# Minibinder design against a nuclear transport factor 2 family protein

The target is a nuclear transport factor 2 family protein from a Flavobacteriaceae bacterium.

Target sequence: MKKLFLILLLIVASCQDKPIKNEAPLSGIIDQQNEKTTIVNEAPLSGIIDQQNEKTIIVEKLAQGYVDGKFEVAEAYFTEDGIHRVNDAEYTTEEIIAGYNFHSVLFDDIKHNDPWVTTMIYNNGQVFTNQWARWTGKSKITNEEHQIYFYCAWEWNGEKIIGTSCYFDTTIFESETQRYQEFLEVQLGL

Starting binder sequence: MSRLERALREMGFMSLPDFMEFLAEIDKMLDEGVDEEDIVEILSKEFGNSPSVVRKLVKVVKKFRR

In silico complex, binder last:
């Protein structure tokens, strides 16, 4: 015990006393460490993550438009020459809006569950709104409920979205589209 | 060309995507509670398809929805 006290006193030899349990500086210590980290981190692929950003709120509203089968609300923010991806497939702005609206033809009760949406402002000037959620929908043909985890990156240039990149398992959308086409063939006498 | 693609061209549609978008518009108007005869009148005038073709497609979409 006396040796431990001596070692502790020697370590703090350049310091006055050990107020060891100073309650006031805890917040200050955290603030100082956060401030230092922010000041030093100038890497081009680092930056600010801001859930309260206006772009986060806009993407949440556009996602609700998709859920409602009214993804044309995205036209106000999408550039006409935008490039949109689902996995490795590329689409025009017109094609992606029509394609996502077709999900409401195939499925009832489309929802984005447990959404995680935030905007990343990179030091290199790039801005992305990132969206994770668990998609659920009930097939109109089979009445089966389906679940798909997905991620979408929404790329901004100023106040417009110049592209989206979404990643998810498309198997059920492809199979239900094929079922719908087979249904049409029957109804049309083909 | 598939049988479906030939059939949709005979009904006055240029492509399968255009046809599927037309069916999606019918589905949306039904969800909004638009009367079936109003759907037929509006879409046949807007796109130039015959009312009999549009009426058939409205019935097809209704049957899919149950």
């Amino acid at each position: 015990m006396k040796k431990l006290f001596l070692i502790l006193l020697l370590i703090v030899a350049s310091c006055q006393d050990k107020p060891i349990k100073n309650e006031a500086p805890l917040s200050g210590i955290i603030d100082q460490q956060n401030e230092k980290t922010t000041i030093v981190n100038e890497a081009p692929l680092s930056g600010i993550i801001d859930q309260q950003n206006e772009k986060t709120i806009i993407v949440e509203k556009l996602a609700q438009g998709y859920v409602d089968g009214k993804f044309e609300v995205a036209e106000a923010y999408f550039t006409e020459d935008g490039i949109h991806r689902v996995n490795d497939a590329e689409y025009t702005t017109e094609e992606i809006i029509a394609g996502y609206n077709f999900h409401s033809v195939l499925f009832d009760d489309i929802k984005h569950n447990d959404p995680w949406v935030t905007t990343m402002i990179y030091n290199n000037g790039q801005v992305f709104t990132n969206q994770w959620a668990r998609w659920t929908g009930k097939s109109k043909i089979t009445n089966e409920e389906h679940q798909i985890y997905f991620y979408c990156a929404w790329e901004w240039n100023g106040e417009k979205i110049i592209g989206t990149s979404c990643y998810f398992d498309t198997t059920i959308f492809e199979s239900e589209t094929q079922r719908y086409q087979e249904f049409l063939e029957v109804q049309l006498g083909l | 060309m598939s049988r479906l693609e030939r059939a949709l061209r005979e009904m006055g549609f240029m492509s399968l995507p255009d046809f599927m978008e037309f069916l999606a518009e019918i589905d949306k108007m039904l969800d909004e509670g638009v009367d079936e005869e109003d759907i037929v009148e509006i879409l046949s005038k807007e796109f130039g398809n015959s009312p009999s073709v549009v009426r058939k497609l409205v019935k097809v979409v209704k049957k899919f929805r149950r």

All structures and outcomes here are predictions from a structural model, and none has been verified by experiment.

## 1. L23F/R66F

L23F/R66F is predicted to weaken binding, so the starting design remains the running best. In that design, Leu23 on binder helix 2 rests against the target's Tyr180 and Leu184, while the terminal Arg66 hydrogen-bonds to target Asn143. The variant cannot be placed reliably on the target. Crowding at position 23 and loss of the hydrogen bond are both plausible causes.

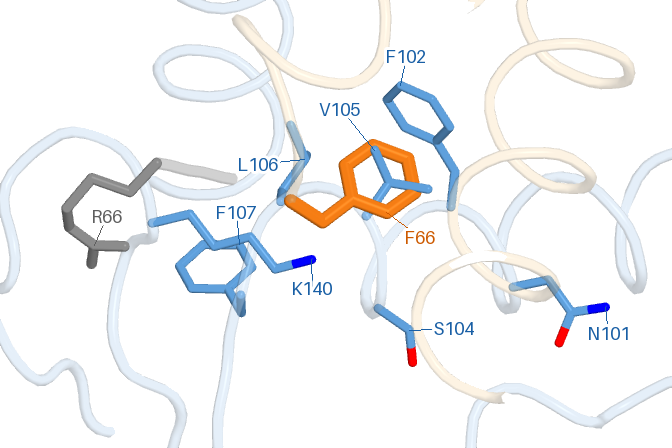
R66F, overlaid on the earlier pose, with the old side chain in gray, the new one in orange and target residues including Val105, Leu106 and Lys140 in blue. Each close-up shows one of several predicted models, with close polar atoms joined by dashes; the text goes by what most predictions agree on, which may be fewer bonds.

## 2. M20T

M20T gives a poorer predicted binder and is set aside. Met20, on binder helix 2, lies against the target's aromatic Phe102 and Tyr180. The shorter threonine touches Phe102 and Val105 and hydrogen-bonds to Tyr180, but the binder shifts. Its Leu23 leaves target Tyr180 and Leu184, and its Asp27 loses a salt bridge to target Lys140. In this setting, those losses seem to outweigh the new bond.

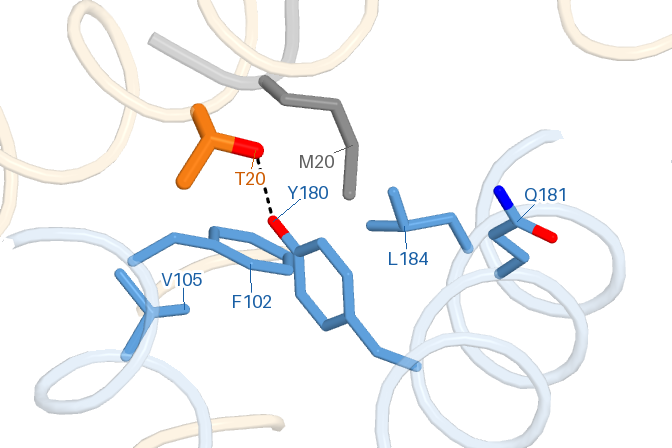
M20T with target Phe102, Val105 and Tyr180.

## 3. D27I

D27I is predicted to be severely damaging. Asp27, further along binder helix 2, sits against target Val105 while pairing with target Lys140. Isoleucine might suit the valine but offers the lysine no charge, and the model finds no dependable binding arrangement.

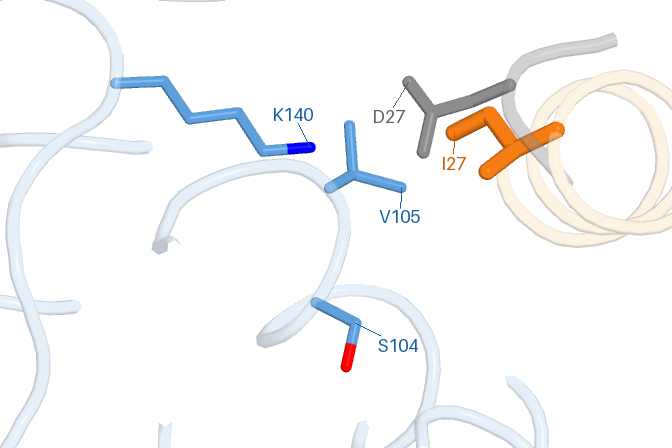
D27I with target Ser104, Val105 and Lys140.

## 4. F64R

Predicted binding weakens sharply with F64R. The ring of Phe64, on binder helix 4, nestles among target Lys140, Ile141, Tyr180 and Phe183. With arginine, the binder's position becomes uncertain. A positive charge probably fits badly in a largely nonpolar site bordered by a lysine.

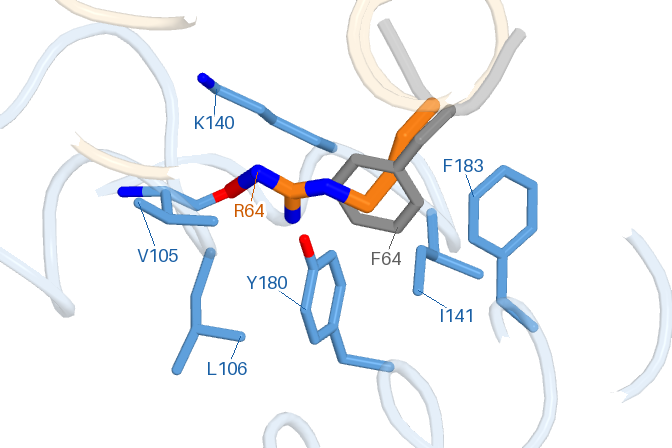
F64R with target Lys140, Ile141, Tyr180 and Phe183.

## 5. A7M/A24L

The A7M/A24L variant is predicted to be deleterious. On binder helix 1, Met7 meets target Leu190 just as alanine does. On helix 2, Ala24 only grazes target Phe102 and Val105, whereas Leu24 leans on Asn101. Binder Phe64 gains contact with target Val105, but the salt bridge from binder Asp27 to target Lys140 disappears. That loss may explain the result, though it cannot be assigned to either replacement.

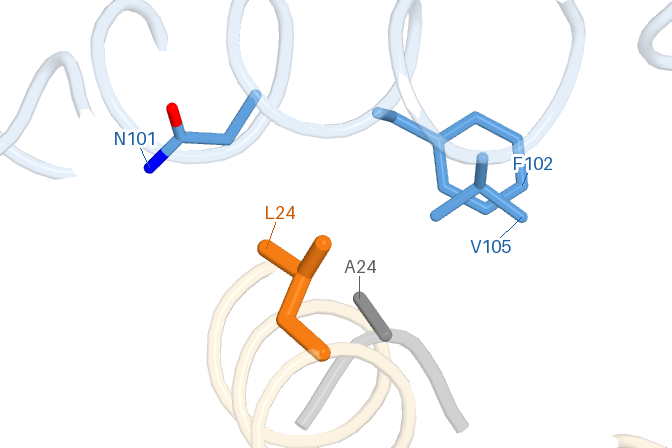
A24L with target Asn101, Phe102 and Val105.

## 6. D27A/V60M

D27A/V60M is a much poorer predicted binder, and its placement is unresolved. Alanine removes the carboxylate that pairs with target Lys140. Methionine lengthens Val60 on binder helix 4, which already reaches target Phe183 and Gln187. Since replacing Asp27 can be very costly by itself, this variant says little about Met60.

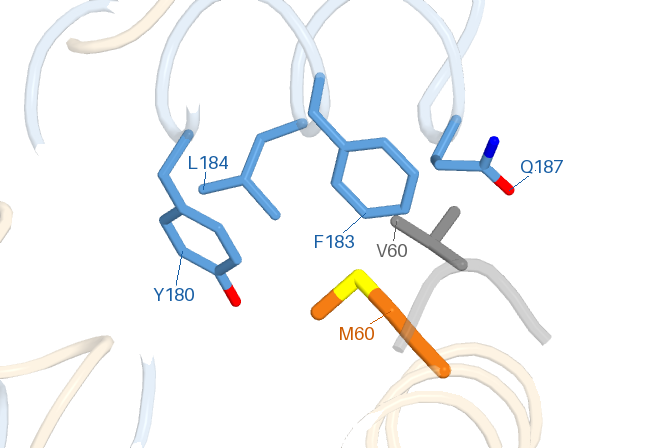
V60M with target Phe183, Leu184 and Gln187.

## 7. L57Q

L57Q is predicted to be strongly deleterious. Leu57, on binder helix 4, has no persistent contact with the target, yet the variant no longer docks convincingly. Interface contacts do not explain this. The leucine may support the binder's own hydrophobic core, where a polar amide would be unfavorable.

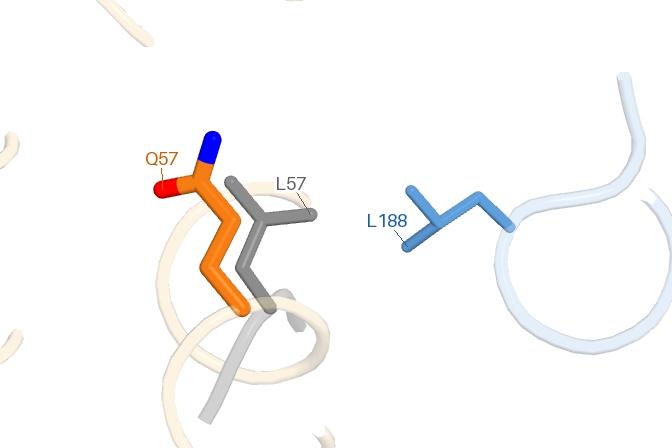
L57Q with target Leu188.

## 8. F19H

F19H is predicted to be neutral and is not carried forward. Phe19, on binder helix 2, only brushes target Leu184 and Leu188, while histidine hydrogen-bonds to target Tyr180. The binder moves, bringing its Leu16 onto target Ala98 and Phe102 and its Pro17 onto target Glu94. Meanwhile, its Arg3 and Ala7 leave target Leu190, and its Leu23 leaves Tyr180. The gains and losses appear to cancel.

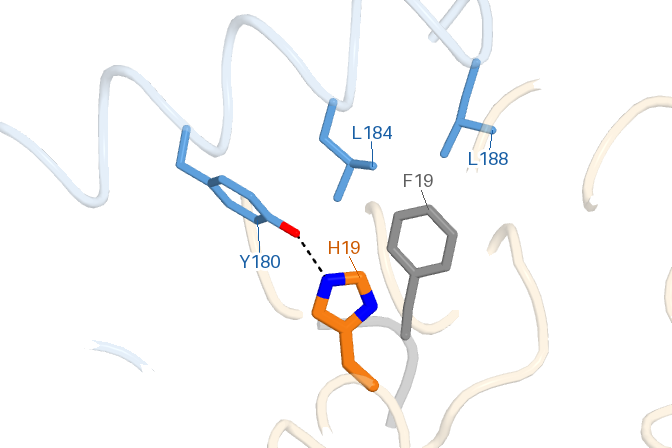
F19H with target Tyr180, Leu184 and Leu188.

## 9. L23V/K56R

L23V/K56R is predicted to be tolerated, without displacing the running best. Binder Val23 keeps leucine's contact with target Tyr180 and trades Leu184 for Val105. On binder helix 4, Lys56 skims target Gln187 and Leu188, whereas Arg56 settles against Leu188. Position 23 seems able to accept a smaller branched side chain, although the replacements could offset each other.

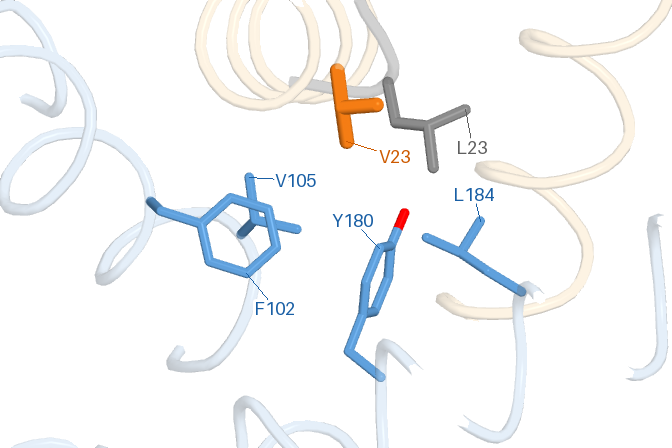
L23V with target Val105, Tyr180 and Leu184.

## 10. L4S/D27Q

L4S/D27Q is predicted to weaken binding greatly. Leu4, on binder helix 1, covers target Gln181 and Leu190, and serine supplies little of that nonpolar surface. Glutamine at position 27 is polar but cannot form a salt bridge with target Lys140. No trustworthy complex emerges, and either replacement could be responsible.

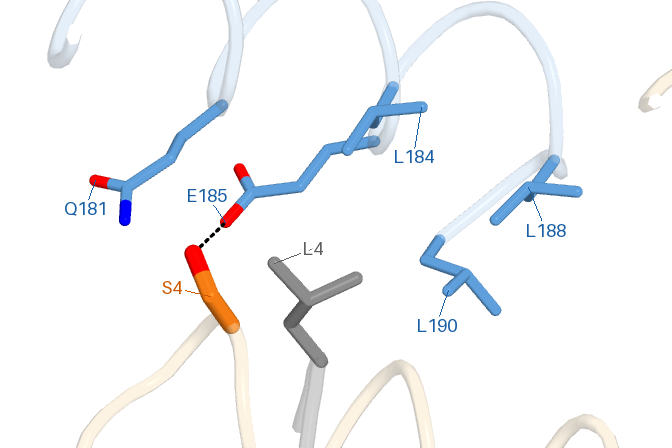
L4S with target Gln181, Leu188 and Leu190.

## 11. L4V/V60L

The L4V/V60L pair is predicted to be highly damaging. It shortens the binder side chain facing target Gln181 and Leu190 and enlarges the one facing Phe183 and Gln187. Both remain hydrophobic, yet the model cannot settle on a placement. Shape probably matters at one or both positions, perhaps also within the binder's fold.

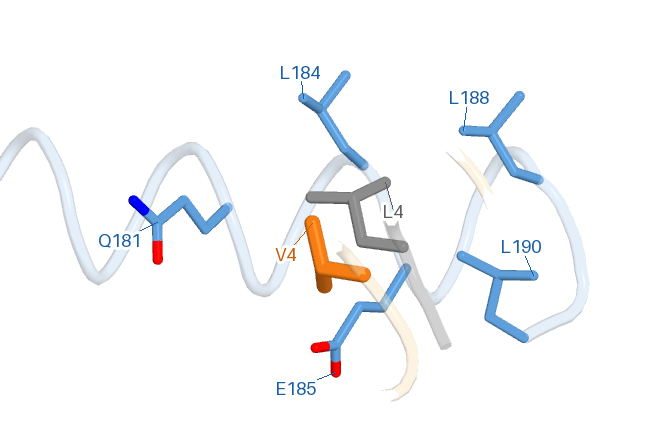
L4V with target Gln181, Leu184 and Leu190.

## 12. F64I

F64I makes a poorer predicted binder, so the starting design is still the running best. Isoleucine keeps binder position 64 nonpolar but lacks the broad ring that spans target Lys140, Ile141, Tyr180 and Phe183. The docking is uncertain. The penalty is smaller than with arginine, suggesting that hydrophobicity provides part of what this site needs.

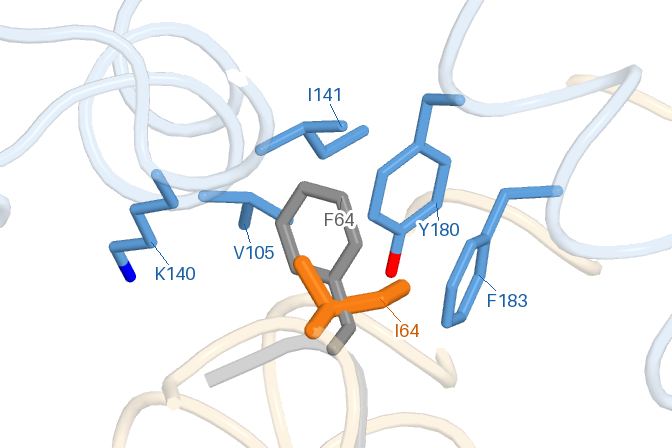
F64I with target Ile141, Tyr180 and Phe183.

## 13. P17T

P17T is predicted to strengthen binding substantially and becomes the running best. Pro17, near the start of binder helix 2, has no lasting target contact, whereas threonine rests against target Glu94. Binder Leu23 also gains target Phe102, although binder Glu21 now lies near the like-charged Glu94. Threonine brings a hydroxyl and frees the backbone from proline's ring, which may help this helix seat against the target.

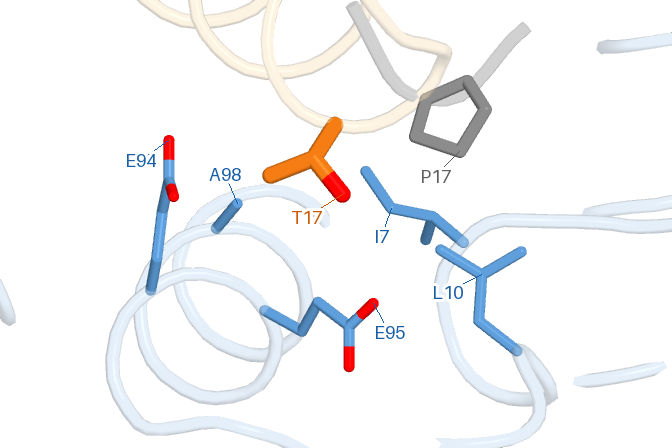
P17T with target Glu94, Glu95 and Ala98.

## 14. D27M

Added to the P17T design, D27M is predicted to be very deleterious. Methionine gives up aspartate's contact with target Val105 and its salt bridge, only glancing off Lys140. Binder Met20 gains target Tyr180 and binder Phe64 gains Val105, but binder Thr17, Leu23 and Val60 lose target Glu94, Phe102 and Phe183, respectively. The spread of these changes suggests that Asp27 helps align the wider interface.

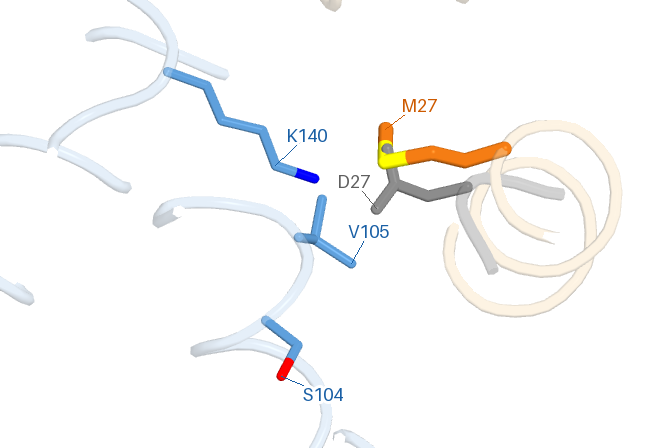
D27M with target Ser104, Val105 and Lys140.

## 15. F64I

On the P17T background, F64I is again predicted to weaken binding. Isoleucine touches the same target residues as phenylalanine does here: Ile141, Tyr180 and Phe183. The losses appear elsewhere, as binder Leu4 leaves target Leu190 and binder Leu23 leaves Tyr180 and Leu184. The ring may therefore help position the other helices as well as fill its own site.

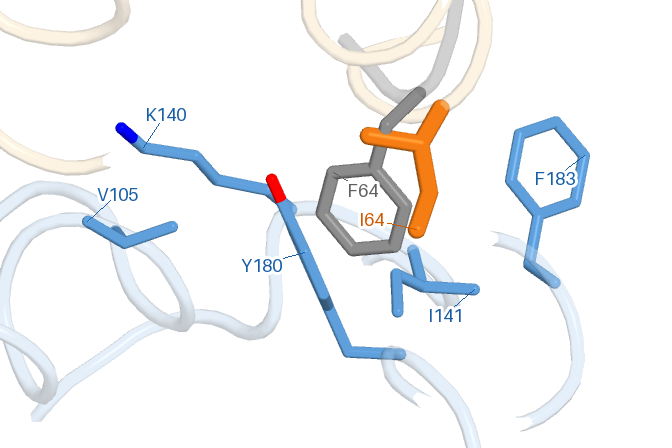
F64I in the P17T design, with target Ile141, Tyr180 and Phe183.

## 16. D27E

D27E is a far poorer predicted binder than the running best. Glutamate keeps the charge and adds only a methylene, yet it holds neither target Val105 nor Lys140. The binder repositions, with its Arg3, Leu4 and Ala7 all leaving target Leu190. Arg3 instead meets target Gln181 and forms a salt bridge with Glu185, while Leu4 moves to target Phe102. Position 27 apparently needs aspartate's short reach as well as its charge.

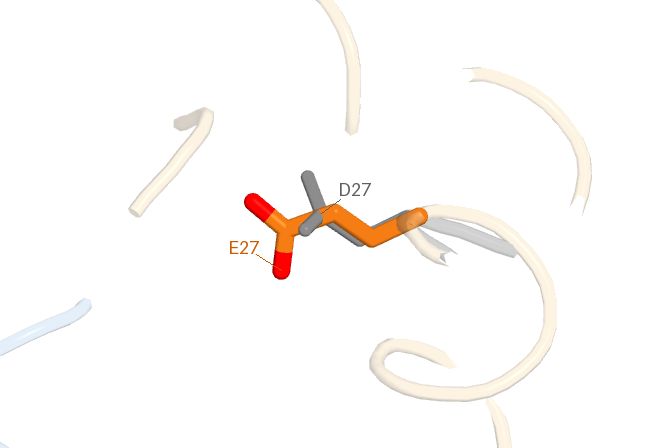
D27E, with the old binder overlaid on the new pose and no target residue near enough to draw.

## 17. E21Q/L23I

E21Q/L23I is predicted to be advantageous, and it joins P17T in the running best. Binder Gln21 keeps glutamate's contact with target Ala98 while removing the negative charge beside target Glu94. Binder Ile23 retains target Phe102 and exchanges Tyr180 and Leu184 for Val105, which Val23 also reaches in variant 9. Reduced repulsion and a better hydrophobic fit are both reasonable explanations, but neither replacement is tested alone.

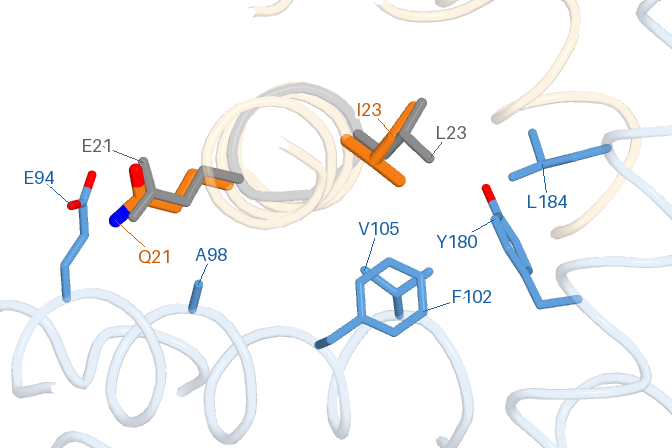
E21Q/L23I with target Glu94, Ala98, Phe102 and Val105.

## 18. M20T/K28R

The predicted effect of M20T/K28R is neutral, and the pair is not kept. Binder Thr20 preserves the contact with target Phe102 and adds Ala98, though binder Ile23 loses Phe102. Like lysine, Arg28 on binder helix 2 lies along target Lys70 and pairs with Glu72, and it adds a hydrogen bond to the backbone of target Gly69. Arginine may offset the cost of threonine seen in variant 2, or threonine may be less costly on this background.

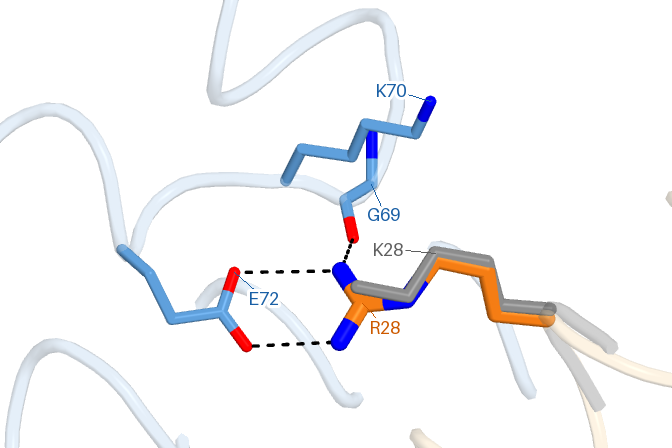
K28R with target Gly69, Lys70 and Glu72.

## The overall best design

The best design carries P17T/E21Q/L23I. It is a much better predicted binder than the starting design, and its interface is modelled with confidence.

Final binder sequence: MSRLERALREMGFMSLTDFMQFIAEIDKMLDEGVDEEDIVEILSKEFGNSPSVVRKLVKVVKKFRR

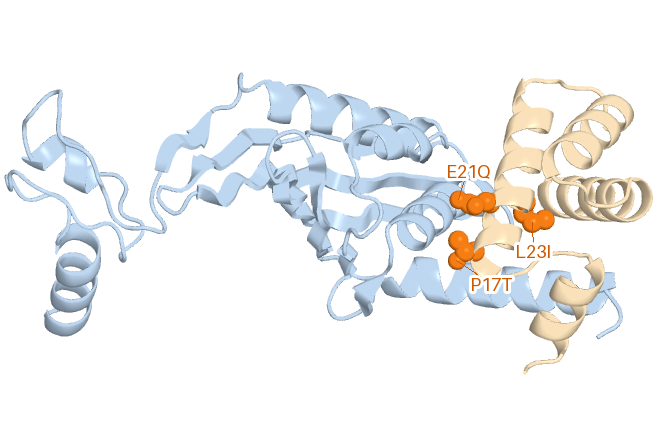
The whole final complex, with the target in pale blue, the binder in pale orange and the side chains that differ from the start as orange spheres.

## What this target wants from a binder

The predictions favor a hydrophobic center flanked by well-placed charges. The clearest preferences are aspartate at binder position 27, beside target Val105 and Lys140, and phenylalanine at 64, among target Leu106, Lys140, Ile141, Tyr180 and Phe183. Every replacement tried at either position is predicted to weaken binding, including the conservative D27E.

Along binder helix 2, the predictions favor threonine over proline at 17, facing target Glu94 and Glu95. Neutral glutamine at 21 and isoleucine at 23 are favored as a pair, meeting target Ala98, Phe102 and Val105. Met20 covers target Phe102, and a positive side chain at 28 pairs with target Glu72.

On helices 1 and 4, the results support keeping binder Leu4 against target Gln181 and Leu190, and binder Val60 against target Phe183 and Gln187, although both are changed only in pairs. Binder Arg3, Ala7 and Met11 complete the cover over target Leu188 and Leu190. Like charges remain between binder Asp18 and target Glu94, and between binder Arg65 and target Lys140, and relieving them is untested.

The predictions argue against a positive charge at binder position 64, a polar replacement for Leu57 despite its lack of steady target contact, and added bulk or new contacts that come at the expense of the salt bridge between binder Asp27 and target Lys140.